# Mutating a minibinder against hydantoin racemase

The target was hydantoin racemase from Alphaproteobacteria.

Target sequence: MIGPGRASVLMAMMLGNRFSILTMWQKWRHLYDKTLSDLGMTAACASIRSIDLAPDNLGLLDGKEDAIFPLLEAEAKRAITEDRAEVILLGSTTMHQAHAHLSATLDVPVINPGPLSYKLLEAMLGLGLSHSRSAHPTSPVARDDMIVAMMTAAEAFKH

Starting binder sequence: HEHFSNWGSLSREEKIELAKENFSVGFDNMMKDLFGDYYDPEDERVKALKKAIEEVILFALGL

Co-folded model of the target and the binder:
């Protein structure tokens, strides 16, 4: 998956009122727009910003990925100051290398999407959840994204 | 929510504390919005879910 996934968007919303997505390449915007639309959270996203480094050009940076950290920092700072982002969400797992740098230099939290699905699995196992006999034994929703499952169930209650 | 400022200059312990405070408020608000009167923050399953998601958020923040 190129984009952060649904759970990371929901976590950004639990941390702050407004978030921005930071990505490497502008043409990936439609993937983030799709995720936001599916969750009904387009209005909570202040911006999607890119350093516009195409995938072909990313290969030229192999072994030198820290050369782009200043570019990512500059775009993130614009998201914070110009778009009023309260949280920065990294747009792909390939940006995890910049996370420590950005977290040390930005004035707002930075969400790293890379380990997210693994950590959700650990949380589900820690709750003793199974496929169908736990807190949601009749849920039609996949268990890979427990937060989304809870939100889907909540929508059914409102109707 | 507590305002996030100076995040990069906070100690690890300060980041954890601030993130937990904001998460707790954000989680409760989202659950109230989604579940309305059915949201019970004292339900043991809700407490377990909240703690599990807190651990995921701290991990995603590098904490």
């Amino acid at each position: 998956m190129i984009g952060p996934g649904r759970a990371s968007v929901l976590m950004a919303m639990m941390l702050g009122n407004r978030f921005s997505i930071l990505t490497m390449w502008q043409k990936w915007r439609h993937l983030y727009d799709k995720t936001l639309s599916d969750l009904g959270m387009t209005a909570a996203c202040a911006s999607i910003r890119s350093i516009d480094l195409a995938p072909d050009n990313l290969g030229l940076l192999d072994g030198k990925e820290d050369a782009i950290f200043p570019l990512l920092e500059a775009e993130a700072k614009r998201a914070i100051t110009e778009d009023r982002a309260e949280v920065i969400l990294l747009g792909s797992t390939t940006m995890h290398q910049a996370h420590a740098h950005l977290s040390a230099t930005l004035d707002v939290p930075v969400i790293n999407p890379g380990p997210l699905s693994y950590k959700l699995l650990e949380a589900m196992l820690g709750l003793g959840l199974s496929h169908s006999r736990s807190a949601h034994p009749t849920s039609p929703v996949a268990r890979d994204d427990m937060i989304v499952a809870m939100m889907t169930a909540a929508e059914a209650f409102k109707h | 929510h507590e305002h996030f400022s100076n995040w990069g200059s906070l100690s690890r312990e300060e980041k954890i504390e601030l993130a937990k405070e904001n998460f707790s408020v954000g989680f409760d608000n989202m659950m109230k919005d989604l579940f309305g009167d059915y949201y019970d923050p004292e339900d043991e399953r809700v407490k377990a879910l909240k703690k599990a998601i807190e651990e995921v958020i701290l991990f995603a923040l590098g904490l």

Every structure and effect on binding below was a model's prediction, presumably a reasonable estimate, and none was measured.

## Variant 1

With p.Arg45Lys and p.Val46Ala in the binder's second helix, predicted binding was about the same as for the starting design. Neither original residue had held a lasting contact, while both replacements touched target Phe157. Binder Ala52 and Leu61 lost touch with target Ala123 and Pro109, respectively, so gains and losses may have cancelled. Neither mutation was kept.

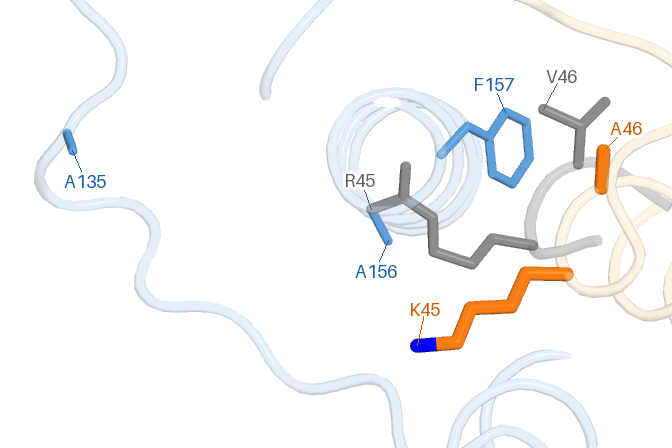
p.Arg45Lys and p.Val46Ala near target Ala156 and Phe157, with old side chains gray, new ones orange and target residues blue. In every panel, a dashed line is a polar contact in that particular model; the text counts only contacts that most of the models share.

## Variant 2

The pair p.Leu34Val and p.Phe35Met, in the first helix, came out level with the starting design in the prediction. Binder Val34 reached target Met151, whereas leucine had made no regular contact. Binder Met35 retained target Ala154 but gave up Met150, which the aromatic ring had covered. This looked like an even trade of hydrophobic contacts, and the starting design stayed.

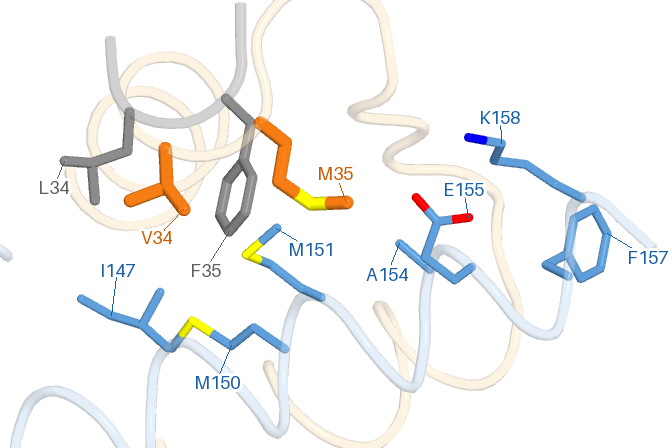
p.Leu34Val and p.Phe35Met beside target Met150, Met151 and Ala154.

## Variant 3

Combining p.Leu34Phe with p.Leu61His made the binder far less likely to bind, by the model, which could not place it reliably. Binder Leu61, late in the second helix, had nestled against target Leu15, Pro109 and Ile111. A polar ring plausibly suited that hydrophobic patch poorly, though the added bulk at binder position 34 could also have contributed. Both were discarded.

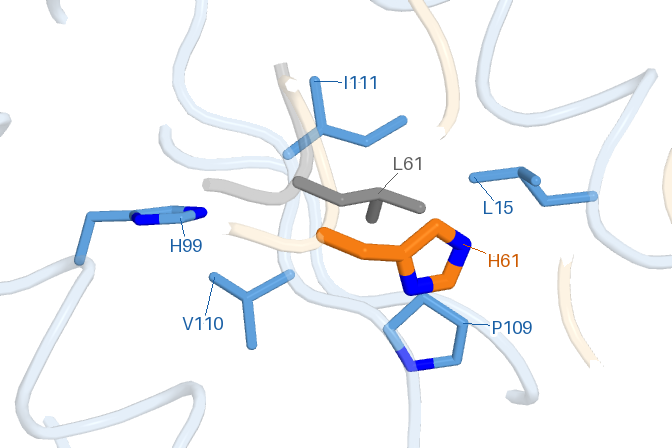
p.Leu61His among target Leu15, Pro109 and Ile111.

## Variant 4

Predicted binding was much weaker with p.Ala52Tyr and p.Leu61Thr, and no dependable complex emerged. Binder Ala52 had lain against target Ala123 and Leu127, where a tyrosine might not fit. Threonine, shorter and more polar than leucine, might also have underfilled the patch around target Ile111. The two effects could not be separated, and neither mutation was kept.

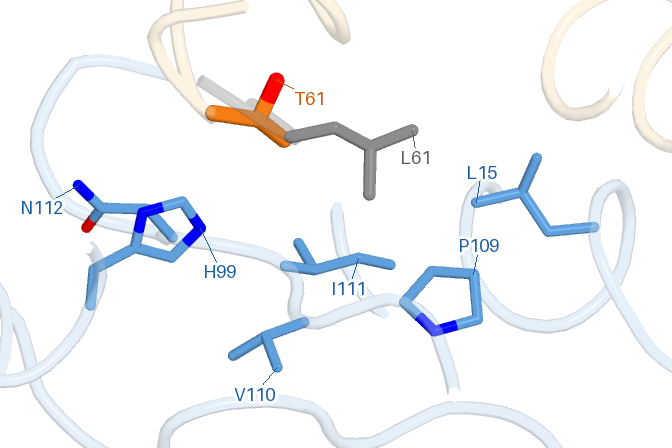
p.Leu61Thr laid onto the earlier design's pose, near target Leu15, Pro109 and Ile111.

## Variant 5

Introducing p.Phe35Leu and p.Leu49Phe left predicted binding essentially unchanged. In the second helix, binder Phe49 kept the leucine's contacts with target Leu127 and Met150 and added Leu129, Ala153 and Phe157. Binder Leu35 still touched target Ala154 but exchanged Met150 for Lys158. The surface apparently had room for a ring at position 49, but broader contact brought the pair no advantage, so the starting design remained.

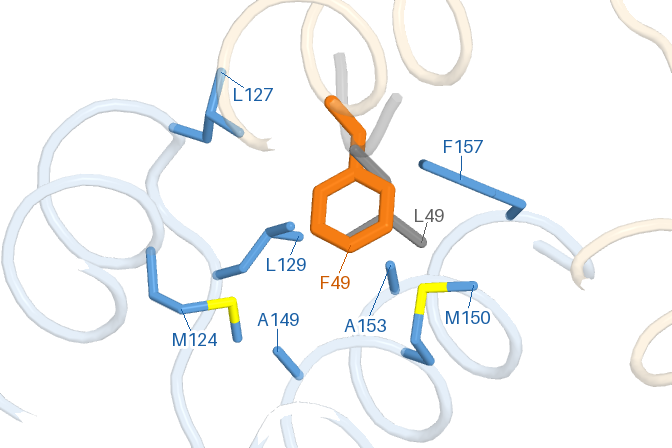
p.Leu49Phe with target Leu127, Leu129, Met150, Ala153 and Phe157.

## Variant 6

The variant carrying p.His1Tyr and p.Leu61Gln came out far behind in the prediction, with its placement uncertain. Binder His1 had touched target Gly16 and hydrogen-bonded to Asn17, an arrangement tyrosine might have disturbed. Glutamine, meanwhile, put an amide where binder Leu61 had met hydrocarbon side chains. Polarity at position 61 was again a suspect, though not in isolation. Both mutations were dropped.

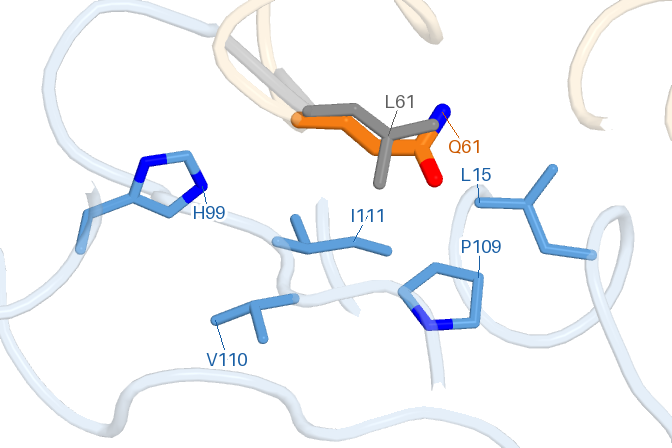
p.Leu61Gln near target Leu15, Pro109 and Ile111.

## Variant 7

By the model, p.Leu49Ser with p.Glu55Gln was much less likely to bind, and no trustworthy arrangement was found. Binder Leu49 had rested on target Leu127 and Met150, while binder Glu55 had no persistent partner on the target. Replacing a hydrophobic side chain with a small polar one seemed the likelier cause, although the lost charge could have mattered too. The pair was set aside.

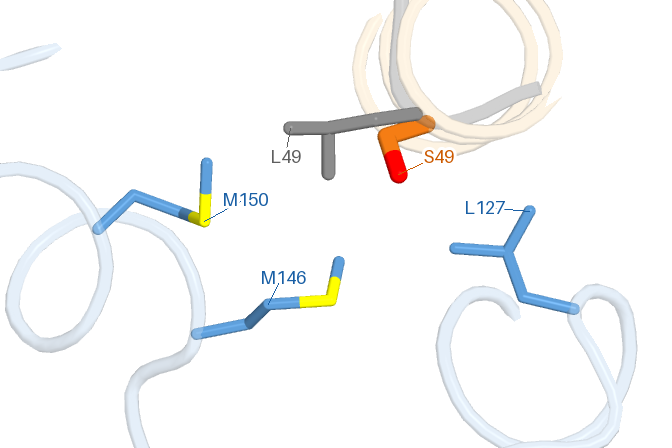
p.Leu49Ser laid onto the earlier design's pose, beside target Leu127, Met146 and Met150.

## Variant 8

With p.Ile57Ala and p.Phe59Val, predicted binding was stronger, and this variant became the best design so far. Both mutations shrank side chains in the second helix. Binder Ile57 had touched target Met11, Met14 and Leu15, whereas alanine touched only Met11. Binder Val59 kept the phenylalanine's contacts with target Pro115 and Lys119.

Elsewhere, binder Asn22 let go of target Leu15, while binder Trp7 and Lys15 gained hydrogen bonds to target Ser103. Less bulk may have let the binder settle differently, but neither mutation could be credited alone. The Lys15 bond had also appeared in variants that made no headway.

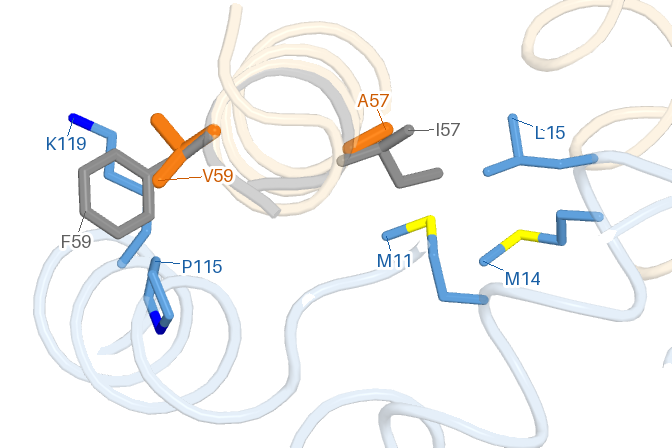
p.Ile57Ala and p.Phe59Val with target Met11, Met14, Leu15, Pro115 and Lys119.

## Variant 9

The single mutation p.Phe4Met came out even with the best design so far in the prediction. In the binder's opening loop, Phe4 had touched target Leu15 and Pro109, and methionine retained only Pro109. Binder Leu61 also picked up target Val110. A flexible hydrophobic side chain seemed an adequate substitute for the plain ring, but it was not adopted.

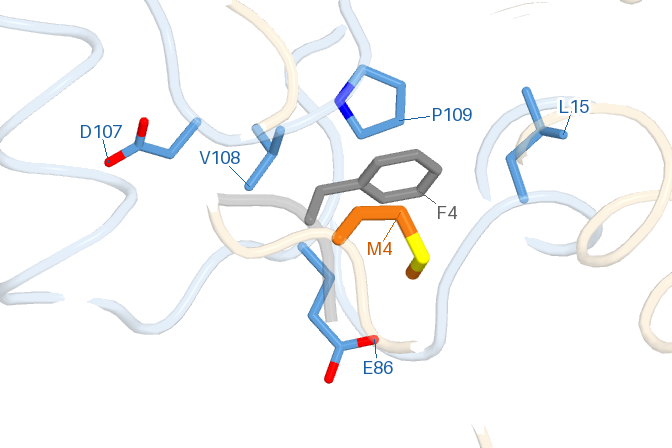
p.Phe4Met near target Leu15, Val108 and Pro109.

## Variant 10

Together, p.Lys15Pro and p.Leu34Phe made predicted binding far weaker, leaving the binder without a reliable position. Binder Lys15 had hydrogen-bonded to the backbone of target Ser103. Proline could not offer that bond and may have distorted the first helix. Binder Leu34 had only grazed target Met150, and phenylalanine there, as in variant 3, was not tested alone. Neither was retained.

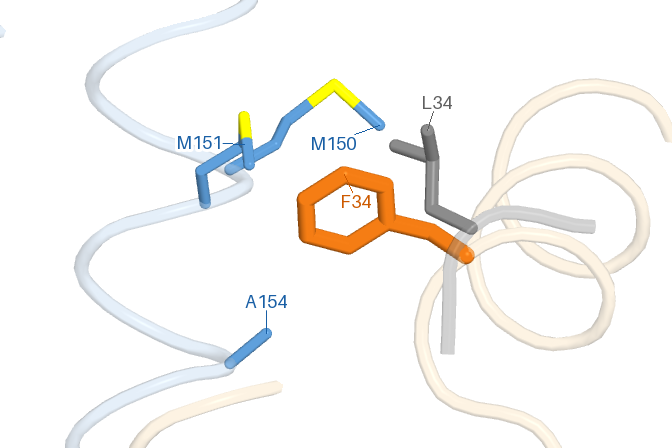
p.Leu34Phe laid onto the earlier design's pose, near target Met150, Met151 and Ala154.

## Variant 11

The binder with p.Phe4Tyr and p.Arg45Lys was more likely to bind, by the model, and became the best design so far. Binder Tyr4 preserved the ring's contacts with target Leu15 and Pro109 and added a hydrogen bond to the Leu15 backbone, presumably through its hydroxyl. Binder Arg45 had by then been touching and hydrogen-bonding to target Ala156, whereas lysine lay against Phe157. Binder His1 lost its bonds to target Met14 and Asn17. The tyrosine's bond was an appealing explanation, but this pair alone could not establish it.

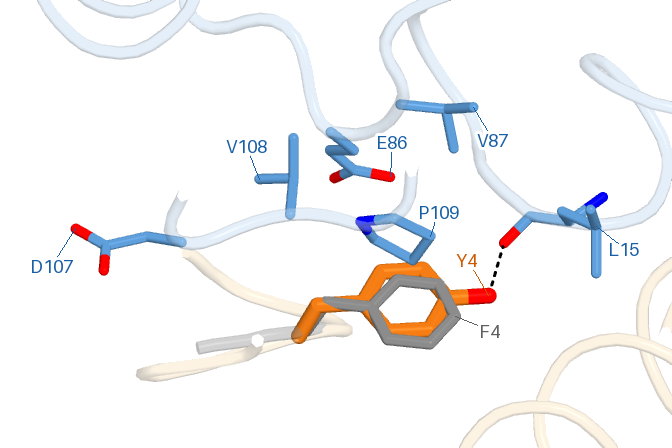
p.Phe4Tyr among target Leu15, Glu86, Val108 and Pro109.

## Variant 12

On its own, p.Leu61Asp put the design far behind in the prediction, with no credible docking. Binder Leu61 had still been lodged against target Leu15, Pro109 and Ile111, and burying a carboxylate there would be costly. This isolated result supported the inference that histidine, threonine and glutamine had also suited the patch poorly. Leucine stayed.

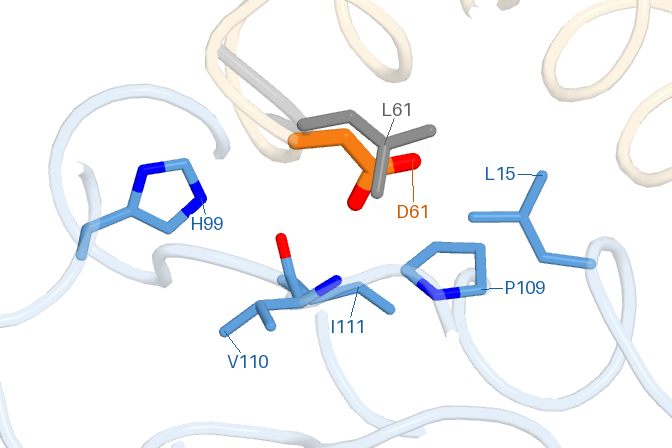
p.Leu61Asp laid onto the earlier design's pose, near target Leu15, Pro109 and Ile111.

## Variant 13

The reversion p.Lys45Arg made no appreciable difference to predicted binding. Binder Lys45 had touched target Phe157, while arginine found no consistent partner, and binder His3 lost its hydrogen bond to target Glu86. Either basic residue seemed acceptable at position 45, which pointed to binder Tyr4 as the source of the gain in variant 11. Lysine was retained.

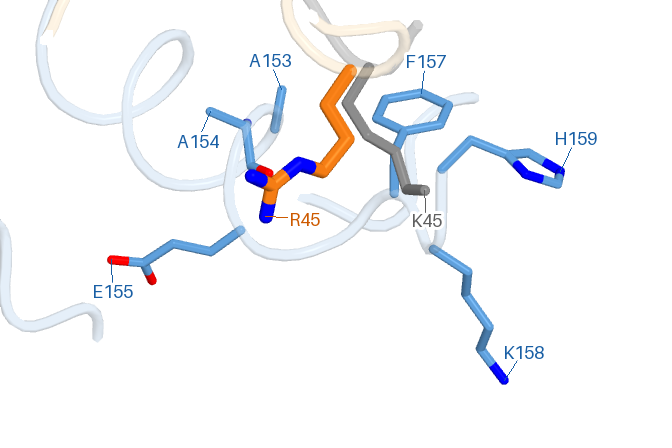
p.Lys45Arg near target Ala154, Phe157 and Lys158.

## Variant 14

Predicted binding was weaker with p.Val56Tyr and p.Gly62Asn. Binder Val56 had sat among target Met11, Leu116, Lys119 and Leu120. Tyrosine kept only Leu116, reaching target Tyr118 and Phe157 instead, while binder Asn62 leaned on target His99, which glycine had merely brushed. The binder shifted and lost its hydrogen bonds from His3 and Lys15. The ring was perhaps too large for the valine's site, though the asparagine could have shared the blame. Both were rejected.

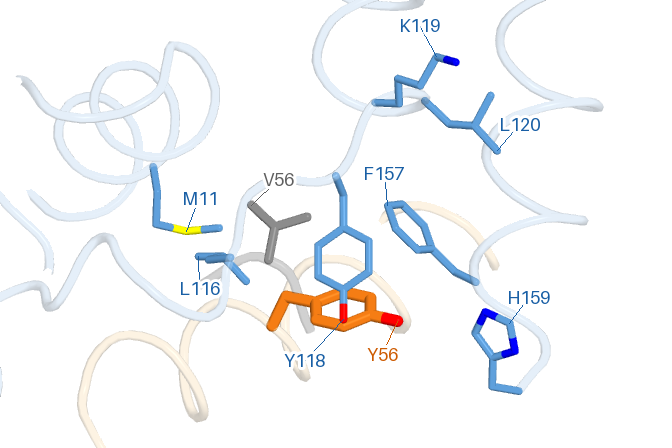
p.Val56Tyr with target Met11, Leu116, Tyr118, Lys119, Leu120 and Phe157.

## Variant 15

With p.His1Ser alone, the variant came out ahead in the prediction and became the best design so far. Neither the histidine, by this stage, nor the serine held a stable contact with the target. Nearby, binder His3 gained contact with target Gly16, and binder Tyr4 with target Val108. A smaller first residue may have eased the loop into place, but no direct contact explained the gain.

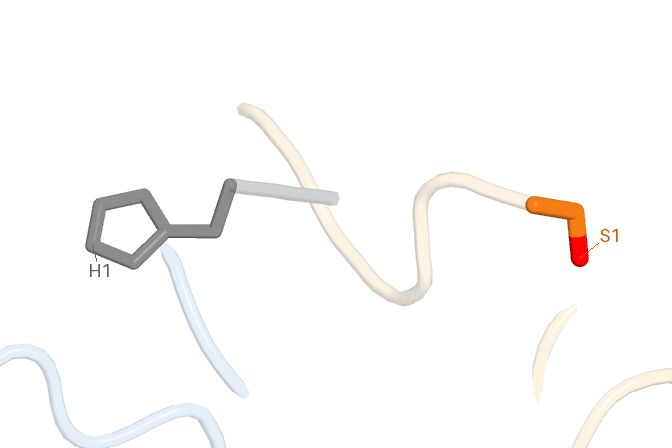
p.His1Ser with the old binder laid onto the new pose and no target residue close enough to draw.

## Variant 16

Reverting the loop tyrosine with p.Tyr4Phe made the binder less likely to bind, by the model. Phenylalanine kept the contacts with target Leu15, Val108 and Pro109 but lost the hydrogen bond to the Leu15 backbone. Binder His3 also came away from target Gly16 and Glu86. Since only a hydroxyl had been removed, its bond probably helped anchor the loop, consistent with methionine having merely matched phenylalanine. Tyrosine stayed.

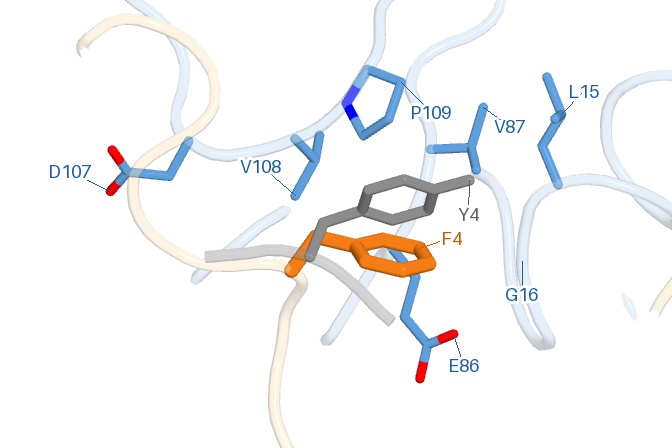
p.Tyr4Phe beside target Leu15, Gly16, Glu86, Val108 and Pro109.

## Variant 17

For p.Lys15Arg with p.Phe23Tyr, both in the first helix, predicted binding held roughly steady. Binder Arg15 preserved the hydrogen bond to the backbone of target Ser103. Binder Tyr23 kept target Met14 but lost Met11, and this added hydroxyl made no bond to the target. Binder Trp7 traded its bonds with target Ser103 and Asp107 for one with Val108. These conservative mutations seemed tolerated together but were not carried forward.

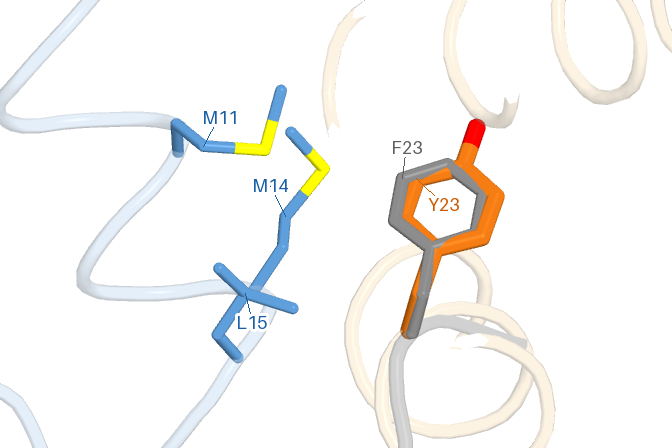
p.Phe23Tyr near target Met11, Met14 and Leu15.

## The resulting design

The best design overall was variant 15, carrying p.His1Ser, p.Phe4Tyr, p.Arg45Lys, p.Ile57Ala and p.Phe59Val. Its predicted binding was far stronger than that of the starting design, and the model was confident in its interface.

Final binder sequence: SEHYSNWGSLSREEKIELAKENFSVGFDNMMKDLFGDYYDPEDEKVKALKKAIEEVALVALGL

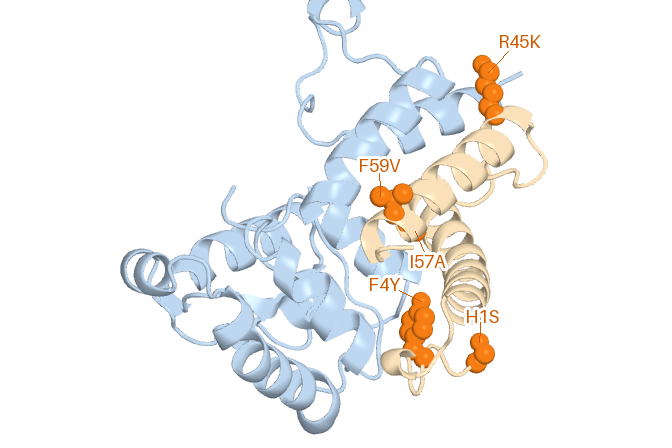
The whole final complex, with the target pale blue, the binder pale orange and side chains differing from the start as orange spheres.

## What the predictions favored

The predictions favored a largely hydrophobic helical face, edged by hydrogen bonds. The clearest preferences were for leucine at binder position 61, against target Leu15, Pro109 and Ile111, and tyrosine at position 4, bonding to the target Leu15 backbone. Serine was preferred to histidine at position 1.

Along the second helix, compact side chains fared well: binder Val56 between target Met11 and Leu120, and, as a pair, binder Ala57 at target Met11 and Val59 at target Pro115 and Lys119. Position 49 appeared to need a sizeable hydrophobic residue facing target Met150. In the first helix, binder Phe23, Phe27 and Met30 covered target Met14, while binder Leu34 and Phe35 met target Met150. Backbone hydrogen bonds joined binder Trp7, Gly8 and Ala60 to target Asp107, Leu106 and Asn112, respectively. Lysine or arginine served at binder positions 15 and 45.

The predictions argued most directly against aspartate at binder position 61, and probably against other polar residues there. Serine at 49, proline at 15, phenylalanine at 34 and tyrosine at 52 or 56 also warranted caution, although each appeared only alongside another mutation.